A binder at this site on the Streptomyces anti-sigma factor antagonist had to meet several kinds of chemistry at once: a strand with backbone groups available for hydrogen bonding, hydrophobic side chains on the neighbouring helices, and a rim of acidic and basic residues. No experiments informed this work, so every structure and outcome was computed rather than measured.

Target sequence: MFDDRPAFGVRVHALGGVTVAEIAGELDIFAAGRIVARLDFLVQARCPDLILDLRPVTFLDCAGLSLLCRLRNRVLERDGRLRLVIDDPRFVRLLRMVRLDDAFEVLEDLTPAIAGVADPVVGGSGDGFA

Starting minibinder, 89 residues: PNVEVELEVERDGDDLTFTITVNALGERWVFKVMKLGPLVVALITEAPPGARVAFRRRGDEVTIYIELNGRTVIVRLDMRRRTVTAVEQ

This is the structural model for those sequences.
């Protein structure tokens, strides 16, 4: 067992009917093992709608990528939706390099999820919000 | 037990890519560690079948644990000093 100071955290909150899980720090094999049950719990319902906010992630390895793929599969099994928030184009390019660029719906921030769940301007045309 | 390690560092602006080639346990191993601003990514580029690999980051150090056939090698990358070591346990 590696004696390691936890360098990761997960915070979960609701955004309308959407669950947002923010993952901070190092998403490696140890982090994956500690949070997999919690993430599986969040997507147990029918048609789960989950956003993983990965902007605070500082380290990612193959085990972390495998966790993302596992979660995607769980969500799809339940006819749900998984979105990732990634604001660094180099992270998006990494997904392409590992042939996962088509595996995930990627947002640059939470604005599109807010517009999709609750229109910030009632009665107005929301087209074109970023 | 002969362990050889090589490090290649590529820089693109503030981004660094460390390519670590290890000859150990009778096999060739290649890892890529990329420092992309605050984000560090560690990938396996080459490894023999049946291998187990784990990565850990602590600050500017990335440790790679390689296991094959009950034998273990620990590879330590220092991203700040741009150095690498590898030692069989």
């Amino acid at each position: 067992m590696f004696d390691d100071r936890p360098a990761f955290g997960v915070r979960v909150h609701a955004l309308g009917g959407v669950t947002v899980a923010e993952i901070a720090g190092e998403l490696d094999i140890f982090a994956a093992g500690r949070i997999v049950a919690r993430l599986d719990f969040l997507v147990q319902a029918r048609c789960p709608d989950l956003i993983l906010d990965l902007r605070p992630v500082t380290f990612l390895d193959c085990a972390g990528l495998s966790l993302l793929c596992r979660l995607r599969n769980r969500v799809l099994e339940r006819d749900g939706r998984l979105r990732l928030v990634i604001d660094d184009p180099r992270f998006v390019r990494l997904l392409r390099m590992v042939r996962l660029d088509d595996a995930f719906e990627v947002l640059e921030d939470l604005t599109p999820a807010i517009a999709g769940v609750a229109d910030p301007v009632v009665g107005g045309s929301g087209d074109g919000f970023a | 037990p002969n362990v050889e390690v090589e490090l290649e560092v590529e820089r693109d602006g503030d981004d660094l890519t460390f390519t670590i080639t290890v000859n150990a346990l009778g096999e060739r191993w290649v890892f890529k560690v990329m420092k992309l601003g605050p984000l560090v990514v560690a990938l396996i580029t080459e490894a023999p079948p049946g291998a187990r690999v784990a990565f850990r980051r602590r600050g500017d150090e990335v440790t790679i644990y390689i296991e094959l056939n009950g034998r273990t090698v620990i590879v330590r990358l220092d991203m700040r000093r741009r150095t690498v070591t590898a030692v069989e346990q």

In the starting model, the binder's fourth strand paired with the target's backbone through binder Val40 and Ala42. Its third strand faced the helix bearing target Arg90 and Met97, and its fifth lay against target Phe59. Each step changed the parent sequence, meaning the best binder up to that point.

The first step changed isoleucine 44 to tryptophan and phenylalanine 55 to tryptophan, and predicted binding was impaired. Binder Ile44, on the fourth strand, had rested against target Cys62, and binder Phe55, on the fifth, against target Phe59 and Asp61. The variant could not be placed reliably on the target. The indole rings may have been too bulky, though neither was tested alone, and both were dropped.

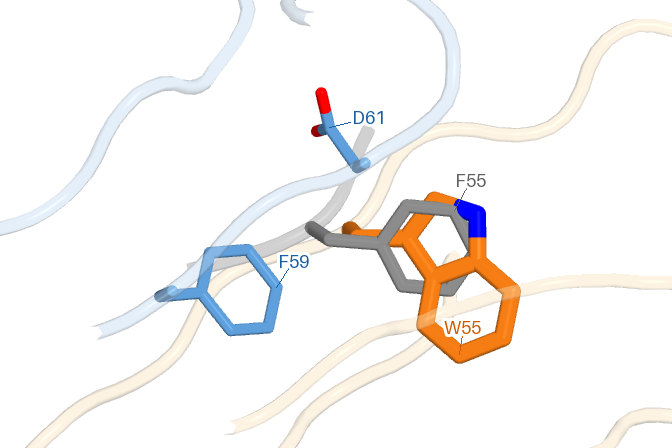
Phenylalanine 55 to tryptophan, with the old side chain in gray, the new one in orange, and target Phe59 and Asp61 in blue. Here and below, any dashes link polar atoms that lie close in one sampled model; only those that persist from model to model count as bonds in the text.

With methionine 34 to valine and arginine 56 to serine, the binder was a weaker predicted hit than the parent sequence. On the third strand, position 34 traded target Met97 for Leu94. On the fifth, binder Arg56 had formed a salt bridge with target Asp4 and lain against target Phe2 and Phe30, whereas serine only grazed target Phe59. Losing that reach and charge was a plausible cost, although the valine may have contributed. Neither change was kept.

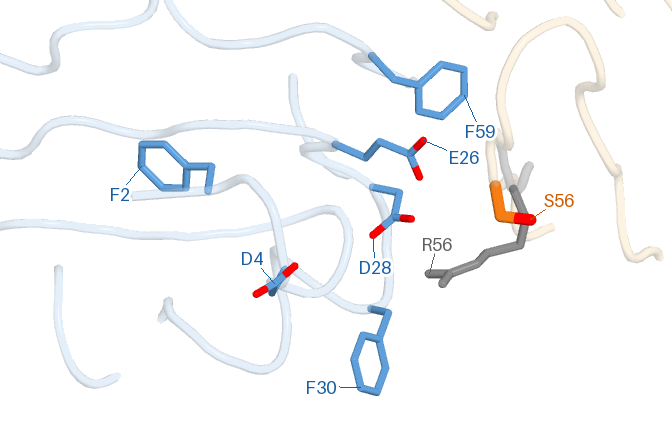
Arginine 56 to serine, shown with target Phe2, Asp4, Phe30 and Phe59.

The model suggested that leucine 36 to lysine left affinity lower than before. Both side chains reached from the third strand to target Arg90, but lysine put a positive charge near target Arg93, and binder Leu39 lost its contact with target Phe59. Repulsion from the basic helix was the likely explanation, and leucine stayed.

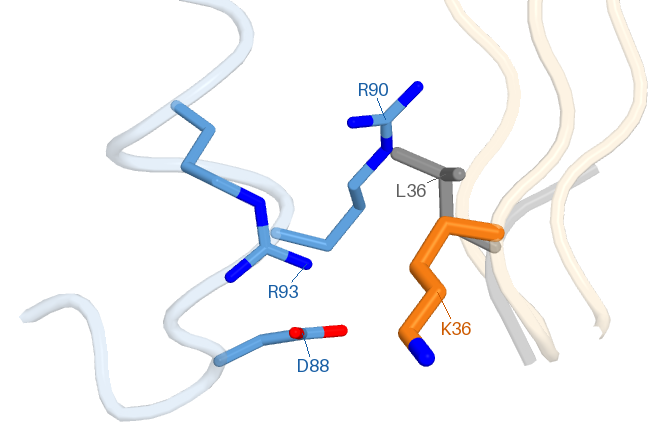
Leucine 36 to lysine beside target Asp88, Arg90 and Arg93.

Under arginine 57 to lysine, predicted binding was greatly improved. The arginine, on the fifth strand, had touched target Glu26 and Phe59 and donated a hydrogen bond to the backbone of target Thr58. Lysine retained only the Phe59 contact in this model, so the contacts did not explain the gain. The change, which kept the positive charge on a smaller end group, entered the parent sequence.

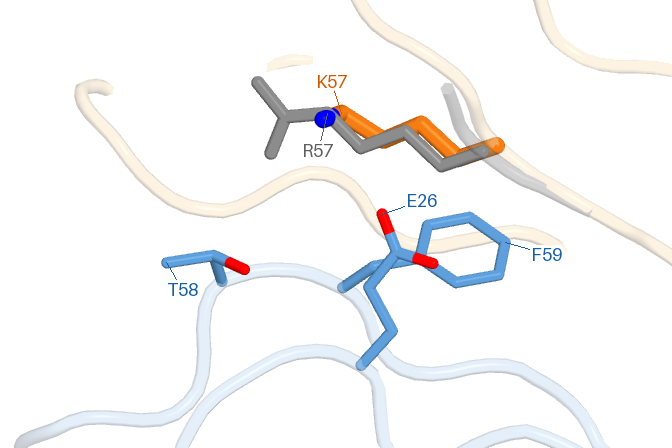
Arginine 57 to lysine beside target Glu26, Thr58 and Phe59.

Glycine 37 to aspartate with leucine 39 to aspartate gave a far weaker predicted hit. Binder Gly37, in a loop, had only brushed target Arg90, but binder Leu39, on the fourth strand, had nestled among target Val57, Thr58, Phe59 and Phe91. No dependable bound arrangement emerged for the variant, which was discarded. Burying a carboxylate in that largely nonpolar patch was probably costly, and the loop may also have missed glycine's flexibility.

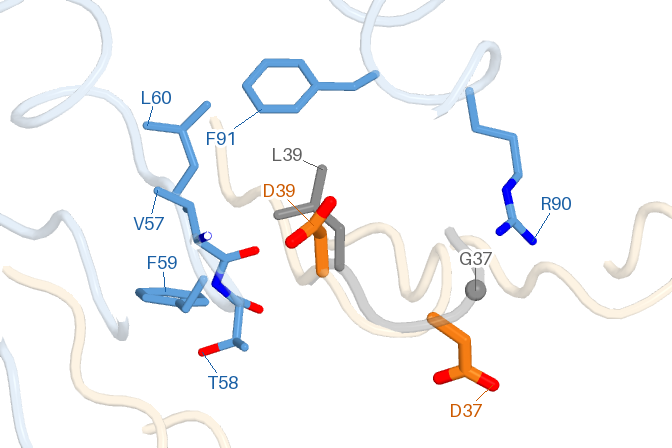
Leucine 39 to aspartate and glycine 37 to aspartate, overlaid on the earlier design's pose near target Val57, Phe59, Arg90 and Phe91.

Phenylalanine 55 to tyrosine and arginine 58 to valine left modelled affinity far lower than before. Of these fifth-strand residues, tyrosine kept the contacts with target Phe59 and Asp61, while valine gave up a faint approach to target Asp4 and Arg5. Binder Leu43 also lost touch with target Val98. These modest differences did not account for so large a drop, and the parent sequence stood.

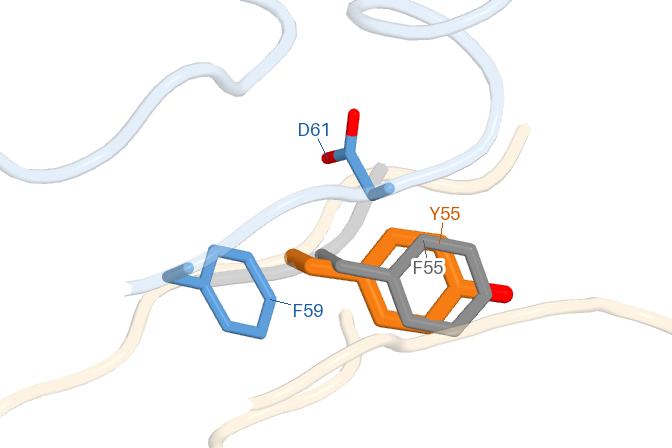
Phenylalanine 55 to tyrosine next to target Phe59 and Asp61.

With alanine 42 to leucine and lysine 57 to alanine, computed binding was severely impaired. Binder Ala42 had sat against target Phe59 and Asp61, its backbone hydrogen bonded to target Leu60 and Cys62, and binder Lys57 had also touched Phe59. The variant had no trustworthy placement and was set aside. Leucine may have crowded the paired strands, and shortening the lysine may have removed useful packing.

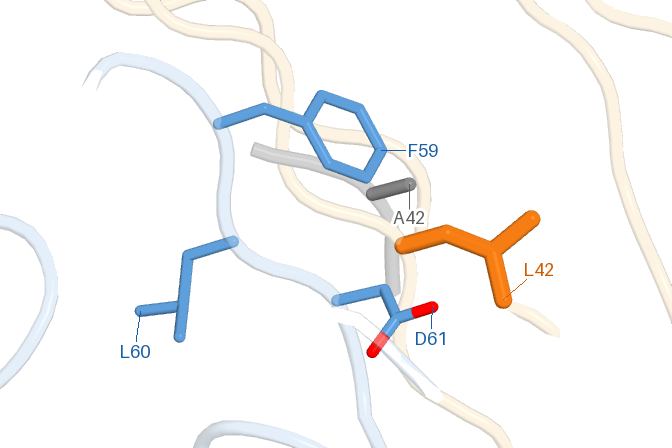
Alanine 42 to leucine, shown with target Phe59, Leu60 and Asp61.

The binder with proline 38 to asparagine and lysine 57 to tryptophan was a much weaker predicted hit. Loop position 38 stayed at the fringe, skimming target Thr58 and Arg90 but no longer Asp88. Tryptophan spread across target Glu26, Thr58 and Phe59, where lysine had met only Phe59, and binder Leu43 again lost target Val98. Broader contact perhaps failed to make up for the missing charge. The pair was not adopted.

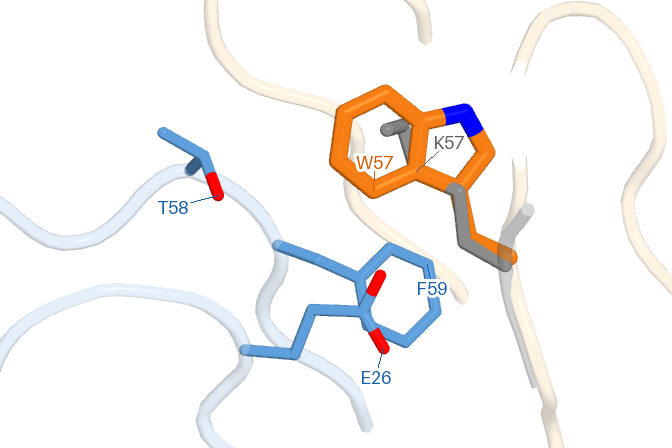
Lysine 57 to tryptophan beside target Glu26, Thr58 and Phe59.

The model suggested that methionine 34 to tyrosine, together with proline 38 to asparagine, left affinity higher than before. Methionine had touched only target Met97, whereas the aromatic ring covered both Leu94 and Met97. Binder Asn38 merely grazed target Thr58, and binder Val41 gained a contact with target Leu60. Fuller coverage of the hydrophobic helix face was a reasonable explanation, though the tyrosine was never tested alone. Both changes joined the parent sequence.

Binder Leu43 lost target Val98 here too, so that loss alone was unlikely to explain the earlier drops. The acceptance of asparagine also pointed to tryptophan as the likelier liability in the preceding step.

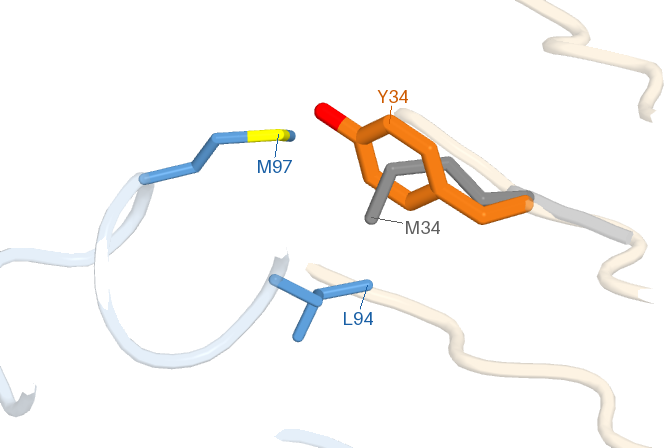
Methionine 34 to tyrosine next to target Leu94 and Met97.

Predicted binding was preserved under valine 40 to lysine. Either residue made backbone hydrogen bonds with target Thr58 and Leu60 and leaned on target Phe59, while binder Lys57 gained packing against target Glu26 in the variant. Position 40 appeared to work mainly through its backbone, with lysine's methylene groups standing in for valine. With no clear advantage to the change, valine remained.

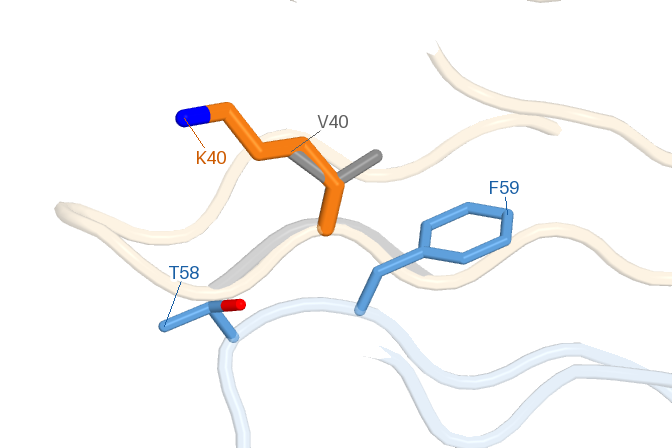
Valine 40 to lysine beside target Thr58 and Phe59.

Alanine 42 to glycine with lysine 57 to tyrosine produced a far weaker predicted hit than the parent sequence. Glycine kept the backbone bonds to target Leu60 and Cys62 but lacked the methyl group that had met target Phe59. Binder Lys57 by now formed a salt bridge with target Glu26, and tyrosine touched Glu26 and Phe59 without supplying that charge. Either loss, or a more flexible strand, could have been responsible, and neither change was retained.

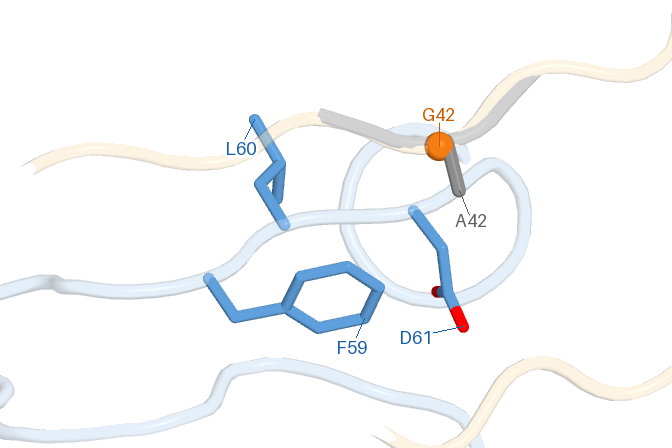
Alanine 42 to glycine, shown with target Phe59, Leu60 and Asp61.

Leucine 39 to isoleucine and leucine 43 to tyrosine, both on the fourth strand, left computed affinity lower. Isoleucine held on to target Thr58 and Phe91 but lost Val57. Tyrosine added target Leu65 and Val98 to the existing Cys62 contact, and binder Ala42 picked up target Asp61. Isoleucine's different branching may have fitted less well, or the ring may have been awkward despite its extra contacts. Both leucines stayed.

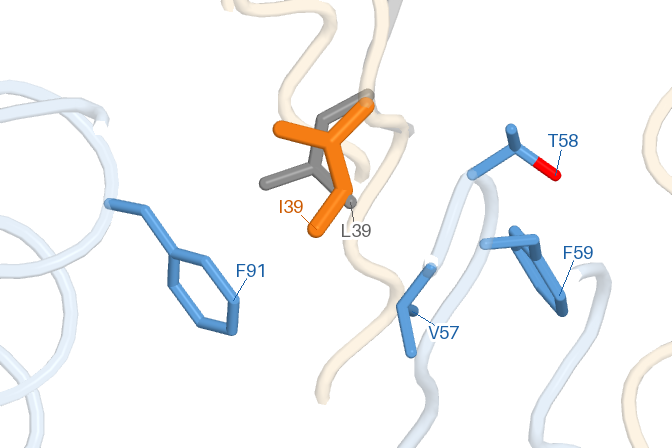
Leucine 39 to isoleucine among target Val57, Thr58, Phe59 and Phe91.

Under leucine 36 to phenylalanine and asparagine 38 to leucine, modelled binding was essentially preserved. Phenylalanine still lay against target Arg90, and it added a backbone hydrogen bond to that residue and a contact with target Leu94. Position 38 continued to skim target Thr58. The added contacts brought no evident net benefit, and the parent sequence was unchanged.

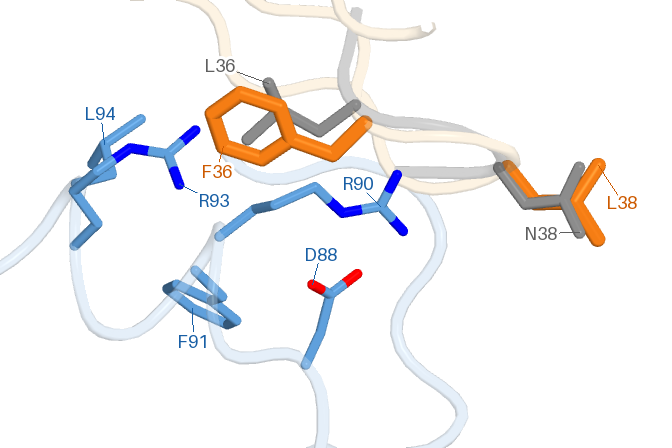
Leucine 36 to phenylalanine and asparagine 38 to leucine near target Asp88, Arg90, Arg93 and Leu94.

With aspartate 15 to glutamate and leucine 77 to phenylalanine, the binder was a stronger predicted hit. Binder Asp15, on the second strand, had formed salt bridges with both target Arg90 and Arg93. Glutamate kept the bridge to Arg93 and the packing against Arg90, while binder Asp14 took over the bridge to Arg90. Giving each arginine its own carboxylate may have helped. Position 77, on the seventh strand, had no persistent target contact before or after, but an effect through the binder's fold could not be excluded. Both changes were carried forward.

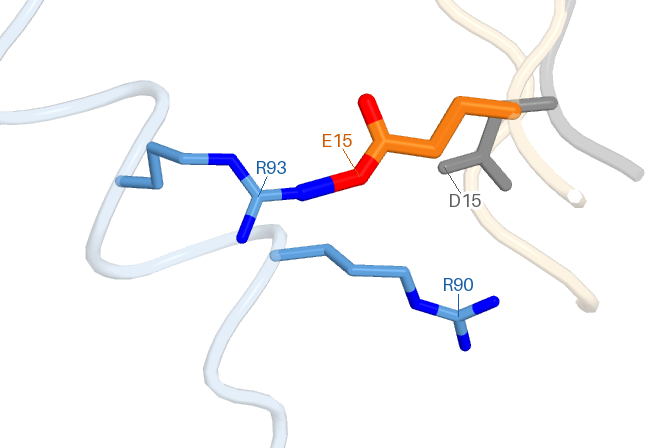
Aspartate 15 to glutamate beside target Arg90 and Arg93.

The model suggested that leucine 43 to isoleucine with lysine 57 to leucine left affinity lower than before. Position 43 still touched target Cys62, and position 57 still touched target Phe59, but the salt bridge to target Glu26 was gone. That lost charge pair was the more apparent cause, although the step did not isolate it. Neither change was kept.

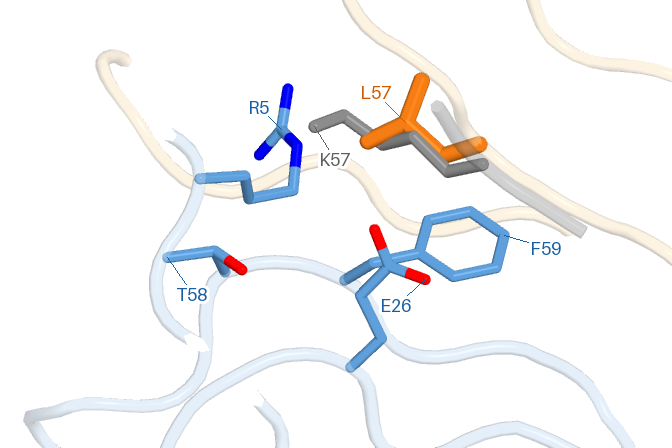
Lysine 57 to leucine, shown with target Arg5, Glu26, Thr58 and Phe59.

Under leucine 39 to asparagine, predicted binding was greatly impaired. Leucine had fitted against target Val57, Thr58, Phe59 and Phe91, whereas asparagine made only glancing contact with target Val57, Thr58 and Asp88. A new backbone hydrogen bond from binder Leu36 to target Arg90 did not compensate. This lone swap to a polar residue of similar size implied that the patch needed hydrophobic packing, consistent with the aspartate and isoleucine variants. Leucine was retained.

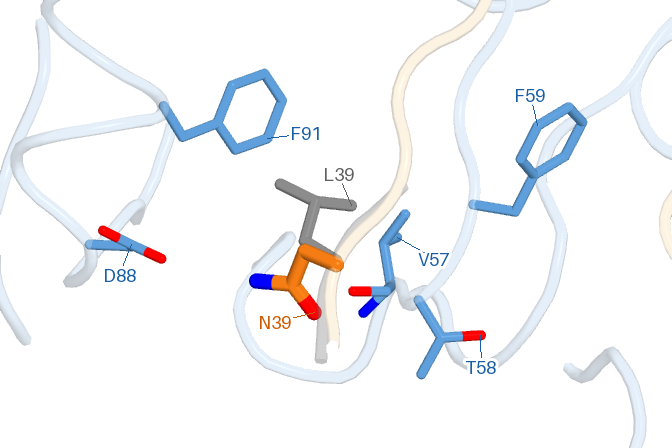
Leucine 39 to asparagine among target Val57, Thr58, Phe59, Asp88 and Phe91.

The best design overall combined aspartate 15 to glutamate, methionine 34 to tyrosine, proline 38 to asparagine, arginine 57 to lysine and leucine 77 to phenylalanine. It was predicted to bind far better than the start, and its interface was modelled with confidence.

Final sequence: PNVEVELEVERDGDELTFTITVNALGERWVFKVYKLGNLVVALITEAPPGARVAFRKRGDEVTIYIELNGRTVIVRFDMRRRTVTAVEQ

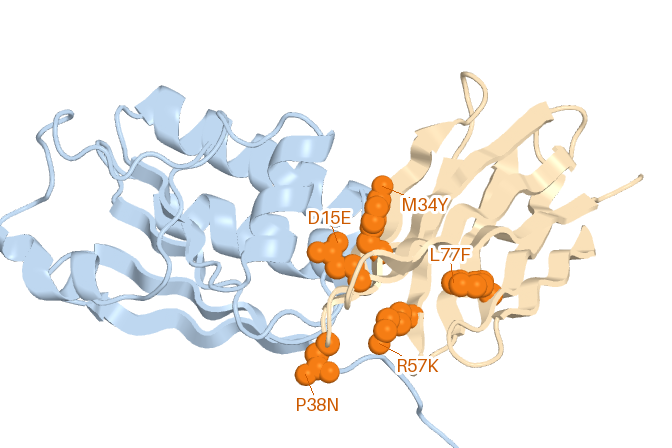
The final complex, with the target in pale blue, the binder in pale orange and the side chains that differ from the start as orange spheres.

The predictions favored a binder strand paired with target Thr58, Leu60 and Cys62 through the backbone of binder positions 40 and 42. Position 40 accepted valine or lysine, while alanine fared best at 42, although its larger and smaller replacements both came with changes at 57. The clearest preferences were leucine at binder position 39, against target Val57, Phe59 and Phe91, and lysine at 57, beside target Glu26 and Phe59. Charge alone did not explain the latter, since arginine fared much worse.

Along the target's helix, the favored design, on the evidence of paired changes, set binder Tyr34 over target Leu94 and Met97, and binder Asp14 and Glu15 opposite target Arg90 and Arg93. Leucine or phenylalanine served at binder position 36. The rest of the interface came from hydrophobic binder Val41, Leu43, Ile44 and Phe55, and from binder Arg56 against target Asp28 and Phe30. The predictions argued against a polar residue at binder position 39 and a positive charge at 36, and more tentatively against uncharged residues at 57, serine at 56 or extra bulk at 42, 43, 44 and 55. Matching the local shape and charge appeared to matter more than touching additional target residues.